# Nanobody design against a Bacteroidota nucleotidyltransferase domain

The target was a polymerase beta nucleotidyltransferase domain-containing protein from Bacteroidota.

Target sequence: MKYGYPKDKSLKSLFLQVKIKAMLHNDIQKFLPDIKILLMRHKIKEAYVFGSAITRDFTDTSDIDLIVNLQDNIDPVEAGGHLWDLQEELEDLFKRHIDLITERSLKNPYFIEEINRTKVRIYG

Starting nanobody, numbered sequentially along the chain: QVQLVESGGGLVQAGGSLRLSCAASGFTVSKAIVYWYRQAPGKEREWVAAIYSVSGSTRYADSVKGRFTISRDNAKNTVYLQMNSLKPEDTAVYYCNVERLSSGDELLDYWGQGTQVTVSA

In silico complex, binder last:
């Protein structure tokens, strides 16, 4: 049956949706349907928001900081093309600068620890 | 059942205009990202324009900026491509492509049959 609702699965999905509403500014939340489409077309397996977008400091001129992780076993040239195109498409969607990074590119362990403590999952 | 019906193609002289239509049924077009692509003889299919679902923001390939305009009429569930200042290099089959999410967050991808645009010198 395609429509089964396991209690654990339904609760996890509801909890994630409530967390997104509580932690993301409406300017980002309202575009989540378009964001998900773009992430899926570019073979992203998971994505997070961090930085000012999850704080009271977020404004109409703030950058949006995103972490994205590609699906496994993607050719590196293809991966670079996806990330390049995704950044342009997201900047056009939001009409502002997007800081798009991968977890693989992070090297500073203190920065990694802070991001992991504060980031909000939006996809995957 | 989803259908995309493209129309408005034809033969036009250089400098002329055409408006392509992509009439959608079986889903709400404003809940999808809609693209126009084109494929010239002997070439790979290339992206031309997009209109985003929620914002209605538009995006264009460099080769058509300032000449083409994508728009959406939600009451008619239809997306348009207004093509002005047409050049012979715009000659191609133009395709409407739709991407949307199902209720289960699956990416659904639909293509129209294409409509021929021929621009004579």

All structures and binding changes described here were computed, and none was measured in a lab.

## The CDR2 and CDR3 contacts

The first round put glutamine in place of the nanobody's Arg59, tyrosine in place of Leu101 and glycine in place of Asp105. This variant was predicted to be a far worse binder than the starting design, our baseline. Arg59 had formed salt bridges with the target's Glu88 and Asp92, Asp105 had paired with its Lys36, and Leu101 had rested against its Lys36, Ile37 and Met40. Losing both charges may have hurt, but the variant could not be reliably placed on the target.

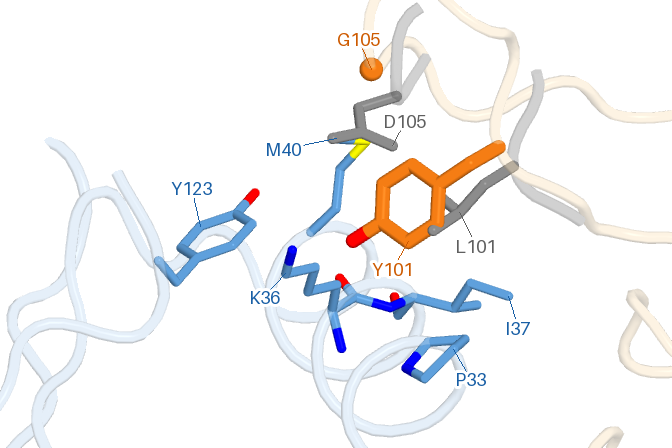
Tyrosine replacing Leu101 and glycine replacing Asp105 near the target's Lys36, Ile37 and Met40, with old side chains gray, new ones orange and target residues blue. Only one of the repeated predictions is pictured each time, with dashes for its possible hydrogen bonds; the text counts only contacts that most of the models share.

Next came isoleucine in place of Tyr52, aspartate in place of Ser53 and lysine in place of Arg59. There was reason to expect much weaker binding. Tyr52 had lain against the target's Leu38, Asp92 and Leu93, and Ser53 had hydrogen-bonded to its Asp34. No dependable pose emerged, and no single substitution could be blamed.

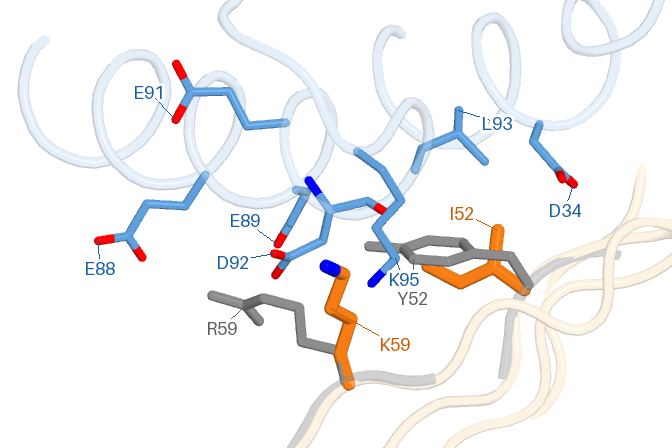
Isoleucine replacing Tyr52 and lysine replacing Arg59, overlaid on the earlier pose near the target's Glu88, Asp92 and Leu93.

With aspartate in place of Glu106, the nanobody was predicted to bind about as before. The glutamate had only grazed the target's Met40, so a shorter acid that made no lasting contact gave up little. The baseline stayed.

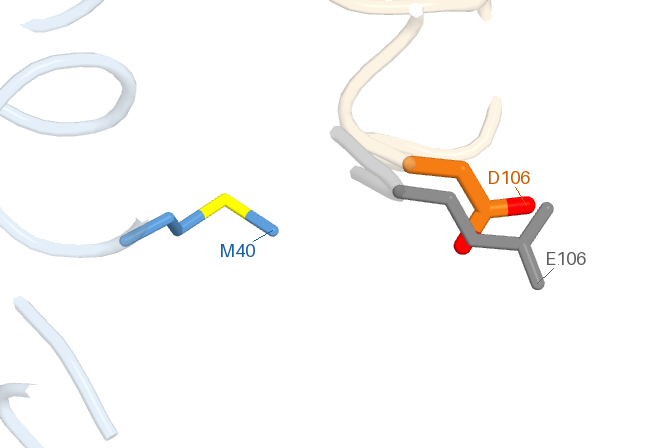
Aspartate replacing Glu106 near the target's Met40.

The variant with phenylalanine in place of Tyr52, glutamate in place of Ser55 and aspartate in place of Glu106 was a better predicted binder, and became the baseline. Phe52 gave up a hydrogen bond to the backbone of the target's Glu89 but kept the ring's packing and added the target's Asp34. Glu55 still lay against the target's Phe31 and gained a salt bridge to its Lys30, while the nanobody's Ser53 kept only its backbone bond to Asp34. Since Asp106 had been neutral alone, the gain probably came from position 52, 55 or both.

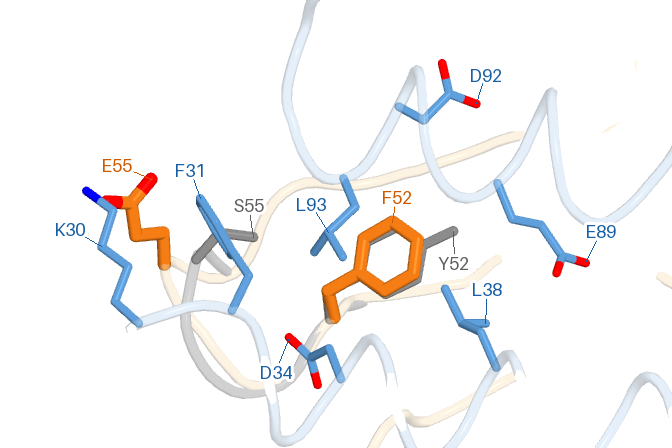
Phenylalanine replacing Tyr52 and glutamate replacing Ser55, with the target's Lys30, Phe31, Leu38 and Leu93.

## Around the margins and the aromatic residues

Arginine in place of Gly104 was expected to make binding neither stronger nor weaker, and was not kept. Neither residue steadily touched the target. The nanobody's Glu99 and Leu107 lost their packing against the target's Arg41, at no apparent cost.

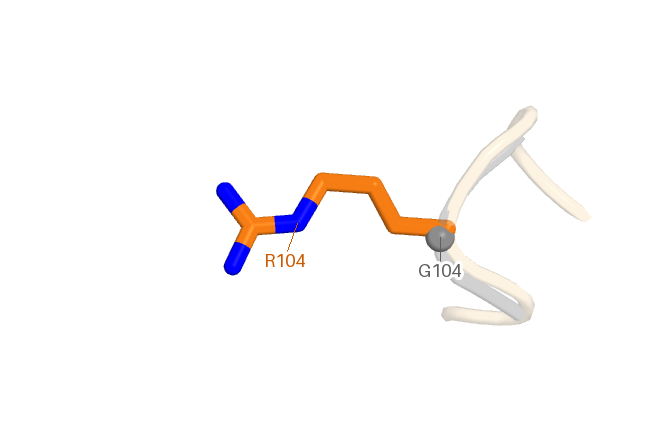
Arginine replacing Gly104, with no target residue close enough to draw.

With leucine in place of Ser57, the nanobody was predicted to bind far more loosely. The serine had only brushed the target's Asp92, Leu93 and Lys95, yet the variant had no trustworthy pose. Perhaps there was too little room for leucine, though such light contacts did not settle the cause.

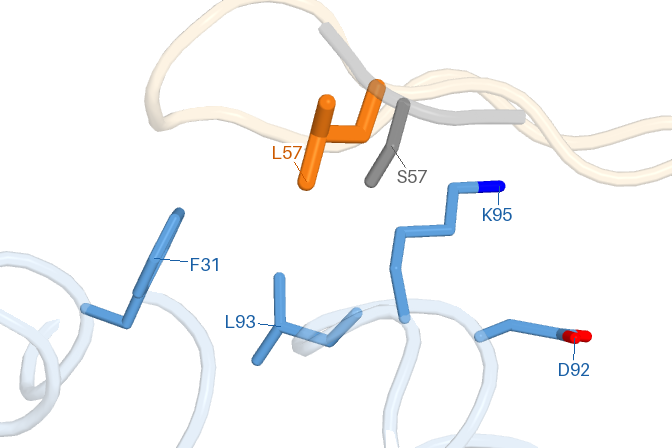
Leucine replacing Ser57 near the target's Asp92, Leu93 and Lys95.

A variant with isoleucine in place of both Tyr35 and Phe52, and phenylalanine in place of Val54, was a far worse predicted binder than the baseline. Tyr35 had hydrogen-bonded to the target's Arg41, and Val54 had nestled against its Lys30, Phe31 and Asp34. Removing two rings and adding another may have spoiled the fit, but the pose was too uncertain to tell.

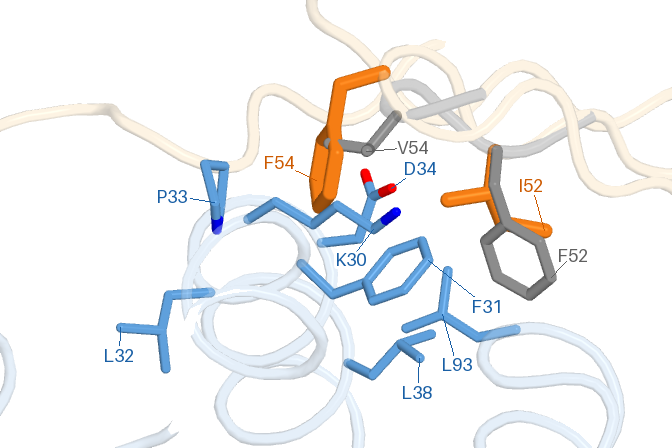
Isoleucine replacing Phe52 and phenylalanine replacing Val54, overlaid on the earlier pose near the target's Phe31, Asp34 and Leu38.

## Charged and polar partners

There was reason to expect weaker binding from proline in place of Asp105. The salt bridge to the target's Lys36 disappeared, leaving only a glancing contact with its Met40. The missing charge was a plausible cause, though proline also constrains a loop's backbone.

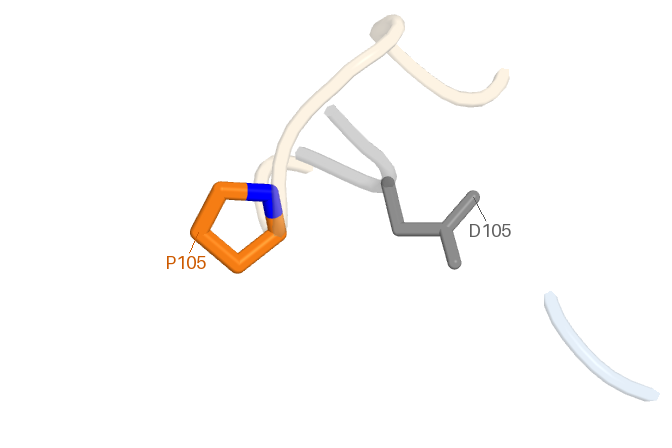
Proline replacing Asp105, with the old binder overlaid on the new pose and no target residue close enough to draw.

With arginine in place of Ile33, lysine in place of Arg59 and glycine in place of Asp105, the nanobody was predicted to bind much more loosely. Ile33 had sat against the target's Asp34, Ile37 and Leu38, a partly greasy patch that might not suit a long, charged side chain. With two salt-bridging residues also changed and no reliable pose, the causes could not be separated.

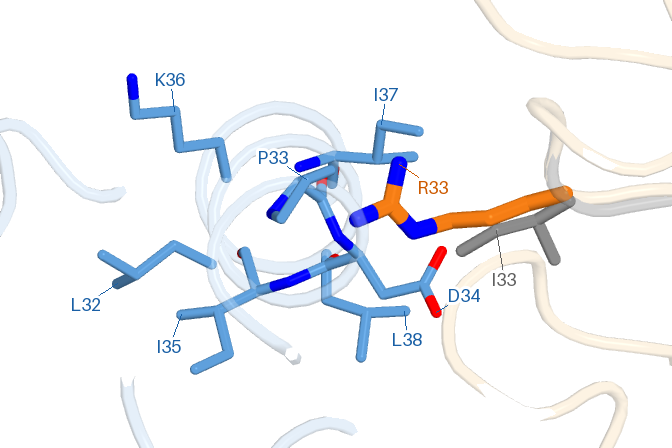
Arginine replacing Ile33, overlaid on the earlier pose near the target's Asp34, Ile37 and Leu38.

The variant with only aspartate in place of Ser53 was a far worse predicted binder. The serine's backbone had hydrogen-bonded to the target's Asp34, so the substitution probably set one negative charge beside another. No convincing pose was found, and the same repulsion may have contributed in the second round.

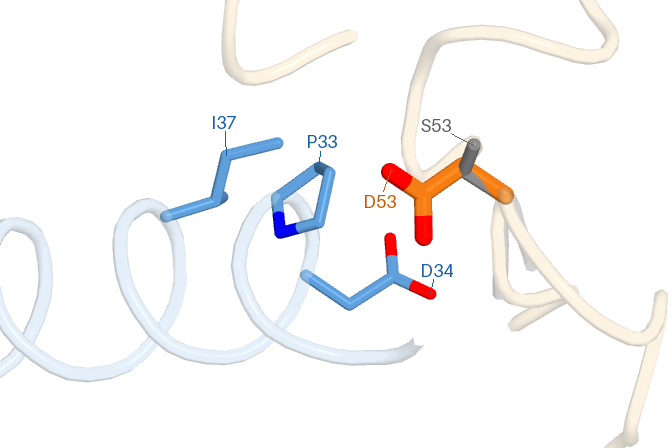
Aspartate replacing Ser53, overlaid on the earlier pose near the target's Pro33, Asp34 and Ile37.

Aspartate in place of both Tyr35 and Ser57, with glycine in place of Phe52, was expected to weaken binding greatly. This removed the rings that had met the target's Arg41, Leu38 and Leu93, and put an acid where serine had skimmed its Asp92. Any of these could explain why the variant could not be placed with confidence.

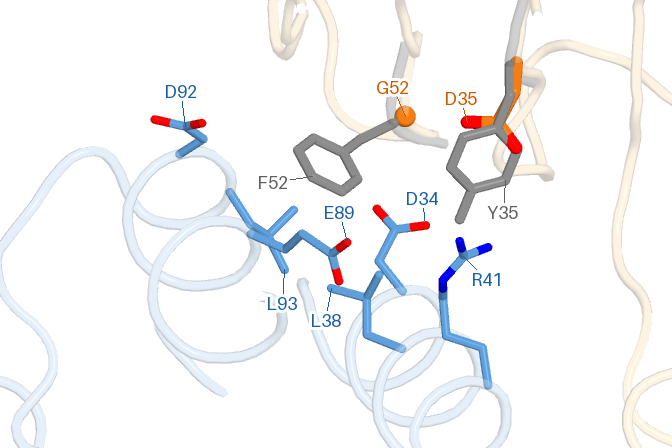
Glycine replacing Phe52 and aspartate replacing Tyr35, overlaid on the earlier pose near the target's Leu38, Arg41 and Leu93.

With tyrosine in place of Arg59, the nanobody was predicted to bind far more loosely, and its pose was unresolved. Tyrosine could not reproduce the salt bridges to the target's Glu88 and Asp92, which suggested that this acidic patch needed arginine's charge or shape. Lysine had appeared only alongside other substitutions, so whether it could serve remained open.

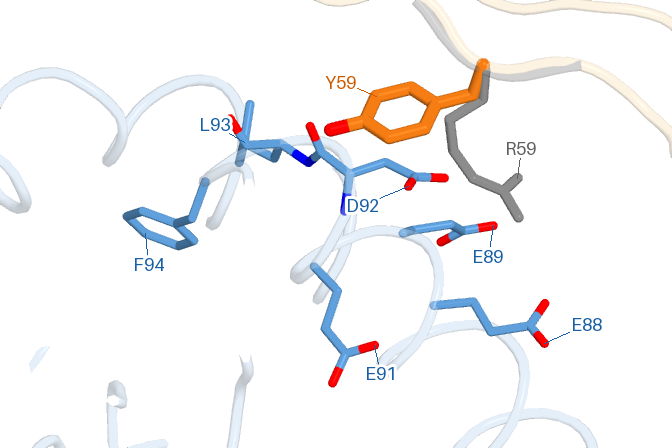
Tyrosine replacing Arg59, overlaid on the earlier pose near the target's Glu88, Glu89 and Asp92.

## CDR3 along the target's helix

The variant with methionine in place of Asp105 was a worse predicted binder than the baseline. Methionine merely brushed the target's Lys36 and Met40, and the nanobody's Leu107 slipped off the target's Ile37. Proline and methionine, otherwise so different, had both lost the salt bridge to Lys36, pointing to the value of the negative charge.

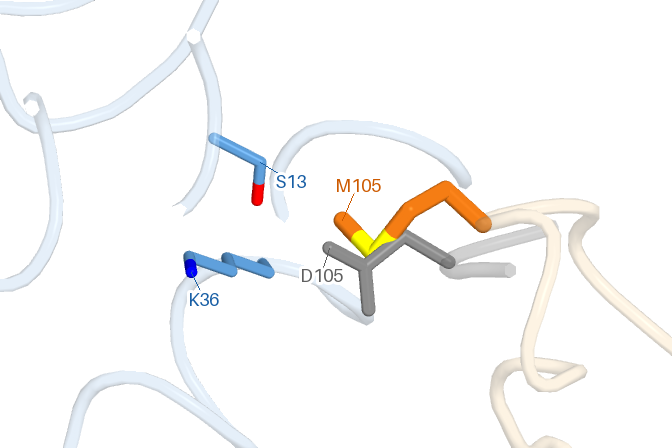
Methionine replacing Asp105, with the target's Ser13 and Lys36.

There was reason to expect stronger binding from leucine in place of Glu99, and it joined the baseline. Leucine gave up a salt bridge to the target's Arg41 but still lay against that residue and also reached its Ile37. Elsewhere on the nanobody, Tyr35 gained a hydrogen bond to the target's Glu89, and Phe52 lost contact with its Asp34. Nonpolar packing may have been worth more here than an ion pair, which pays a price for shedding water.

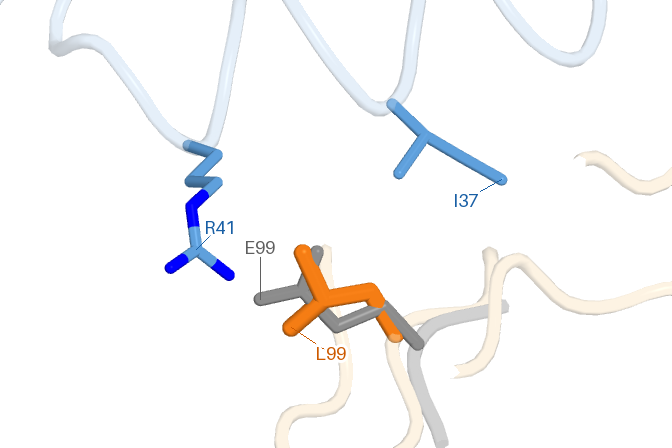
Leucine replacing Glu99 beside the target's Ile37 and Arg41.

With threonine in place of Leu107, the nanobody was predicted to bind much more loosely. Leucine had spanned the target's Ile37, Met40 and Arg41, whereas threonine reached only Met40. It was probably too short and polar to cover this face of the helix.

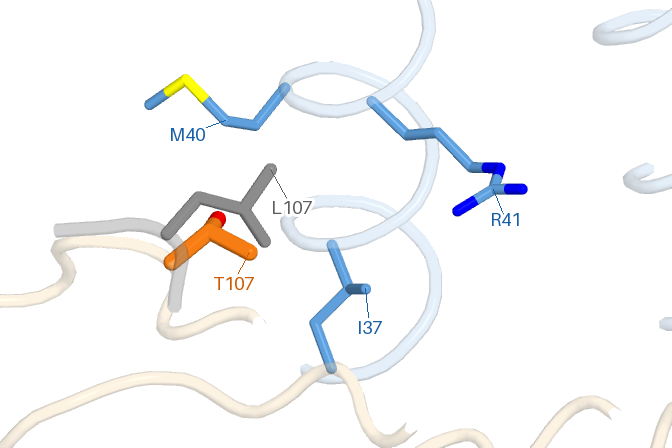
Threonine replacing Leu107, with the target's Ile37, Met40 and Arg41.

## The tip of CDR2

The variant with threonine in place of Val54 was predicted to bind about as well as the baseline, and was not kept. Similar in shape to valine, threonine preserved the contact with the target's Phe31 and the backbone bond to its Asp34, while trading Pro33 for Lys30. It added hydrogen bonds to Asp34 and the Lys30 backbone, which may simply have replaced bonds to water.

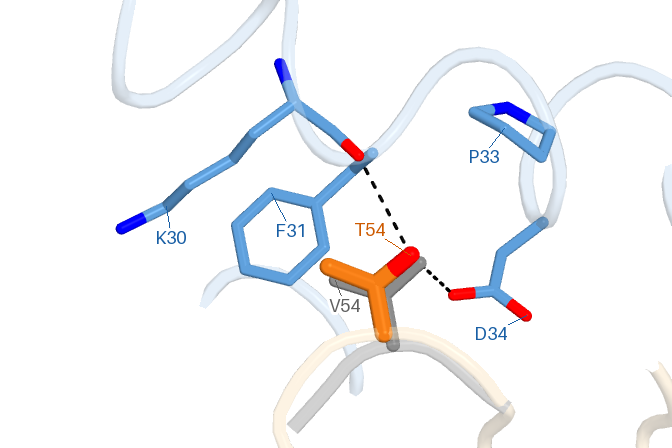
Threonine replacing Val54, with the target's Lys30, Phe31, Pro33 and Asp34.

## The whole interface

The best design carried Phe52, Glu55, Leu99 and Asp106. It had a confidently modelled interface and was predicted to bind far better than the starting nanobody.

Final sequence: QVQLVESGGGLVQAGGSLRLSCAASGFTVSKAIVYWYRQAPGKEREWVAAIFSVEGSTRYADSVKGRFTISRDNAKNTVYLQMNSLKPEDTAVYYCNVLRLSSGDDLLDYWGQGTQVTVSA

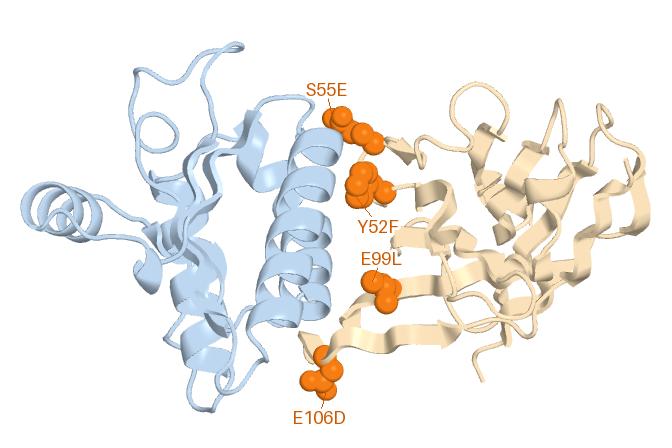
The final complex, with the target pale blue, the nanobody pale orange and side chains that differ from the start as orange spheres.

The predictions favored nonpolar cover for the target's helix around Ile37, Leu38, Met40 and Arg41, supplied by the nanobody's Ile33, Leu99, Leu101 and Leu107. A ring at binder position 52 bridged the target's Leu38 and Leu93, although nonaromatic replacements were never tried alone. The nanobody's Tyr35 and framework Tyr37 hydrogen-bonded to the target's Glu89 and Arg41, respectively.

Around this core, the predictions favored binder Arg59 facing the target's Glu88 and Asp92, and an acid at 105 facing its Lys36. Binder Glu55 paired with the target's Lys30, though its own contribution was never isolated. Position 54 accepted valine or threonine, and 104 and 106 tolerated the changes tried. The substitutions to avoid, by these predictions, were an acid at 53 beside the target's Asp34, a bulky residue at 57, a short polar one at 107, and uncharged replacements at 59 or 105.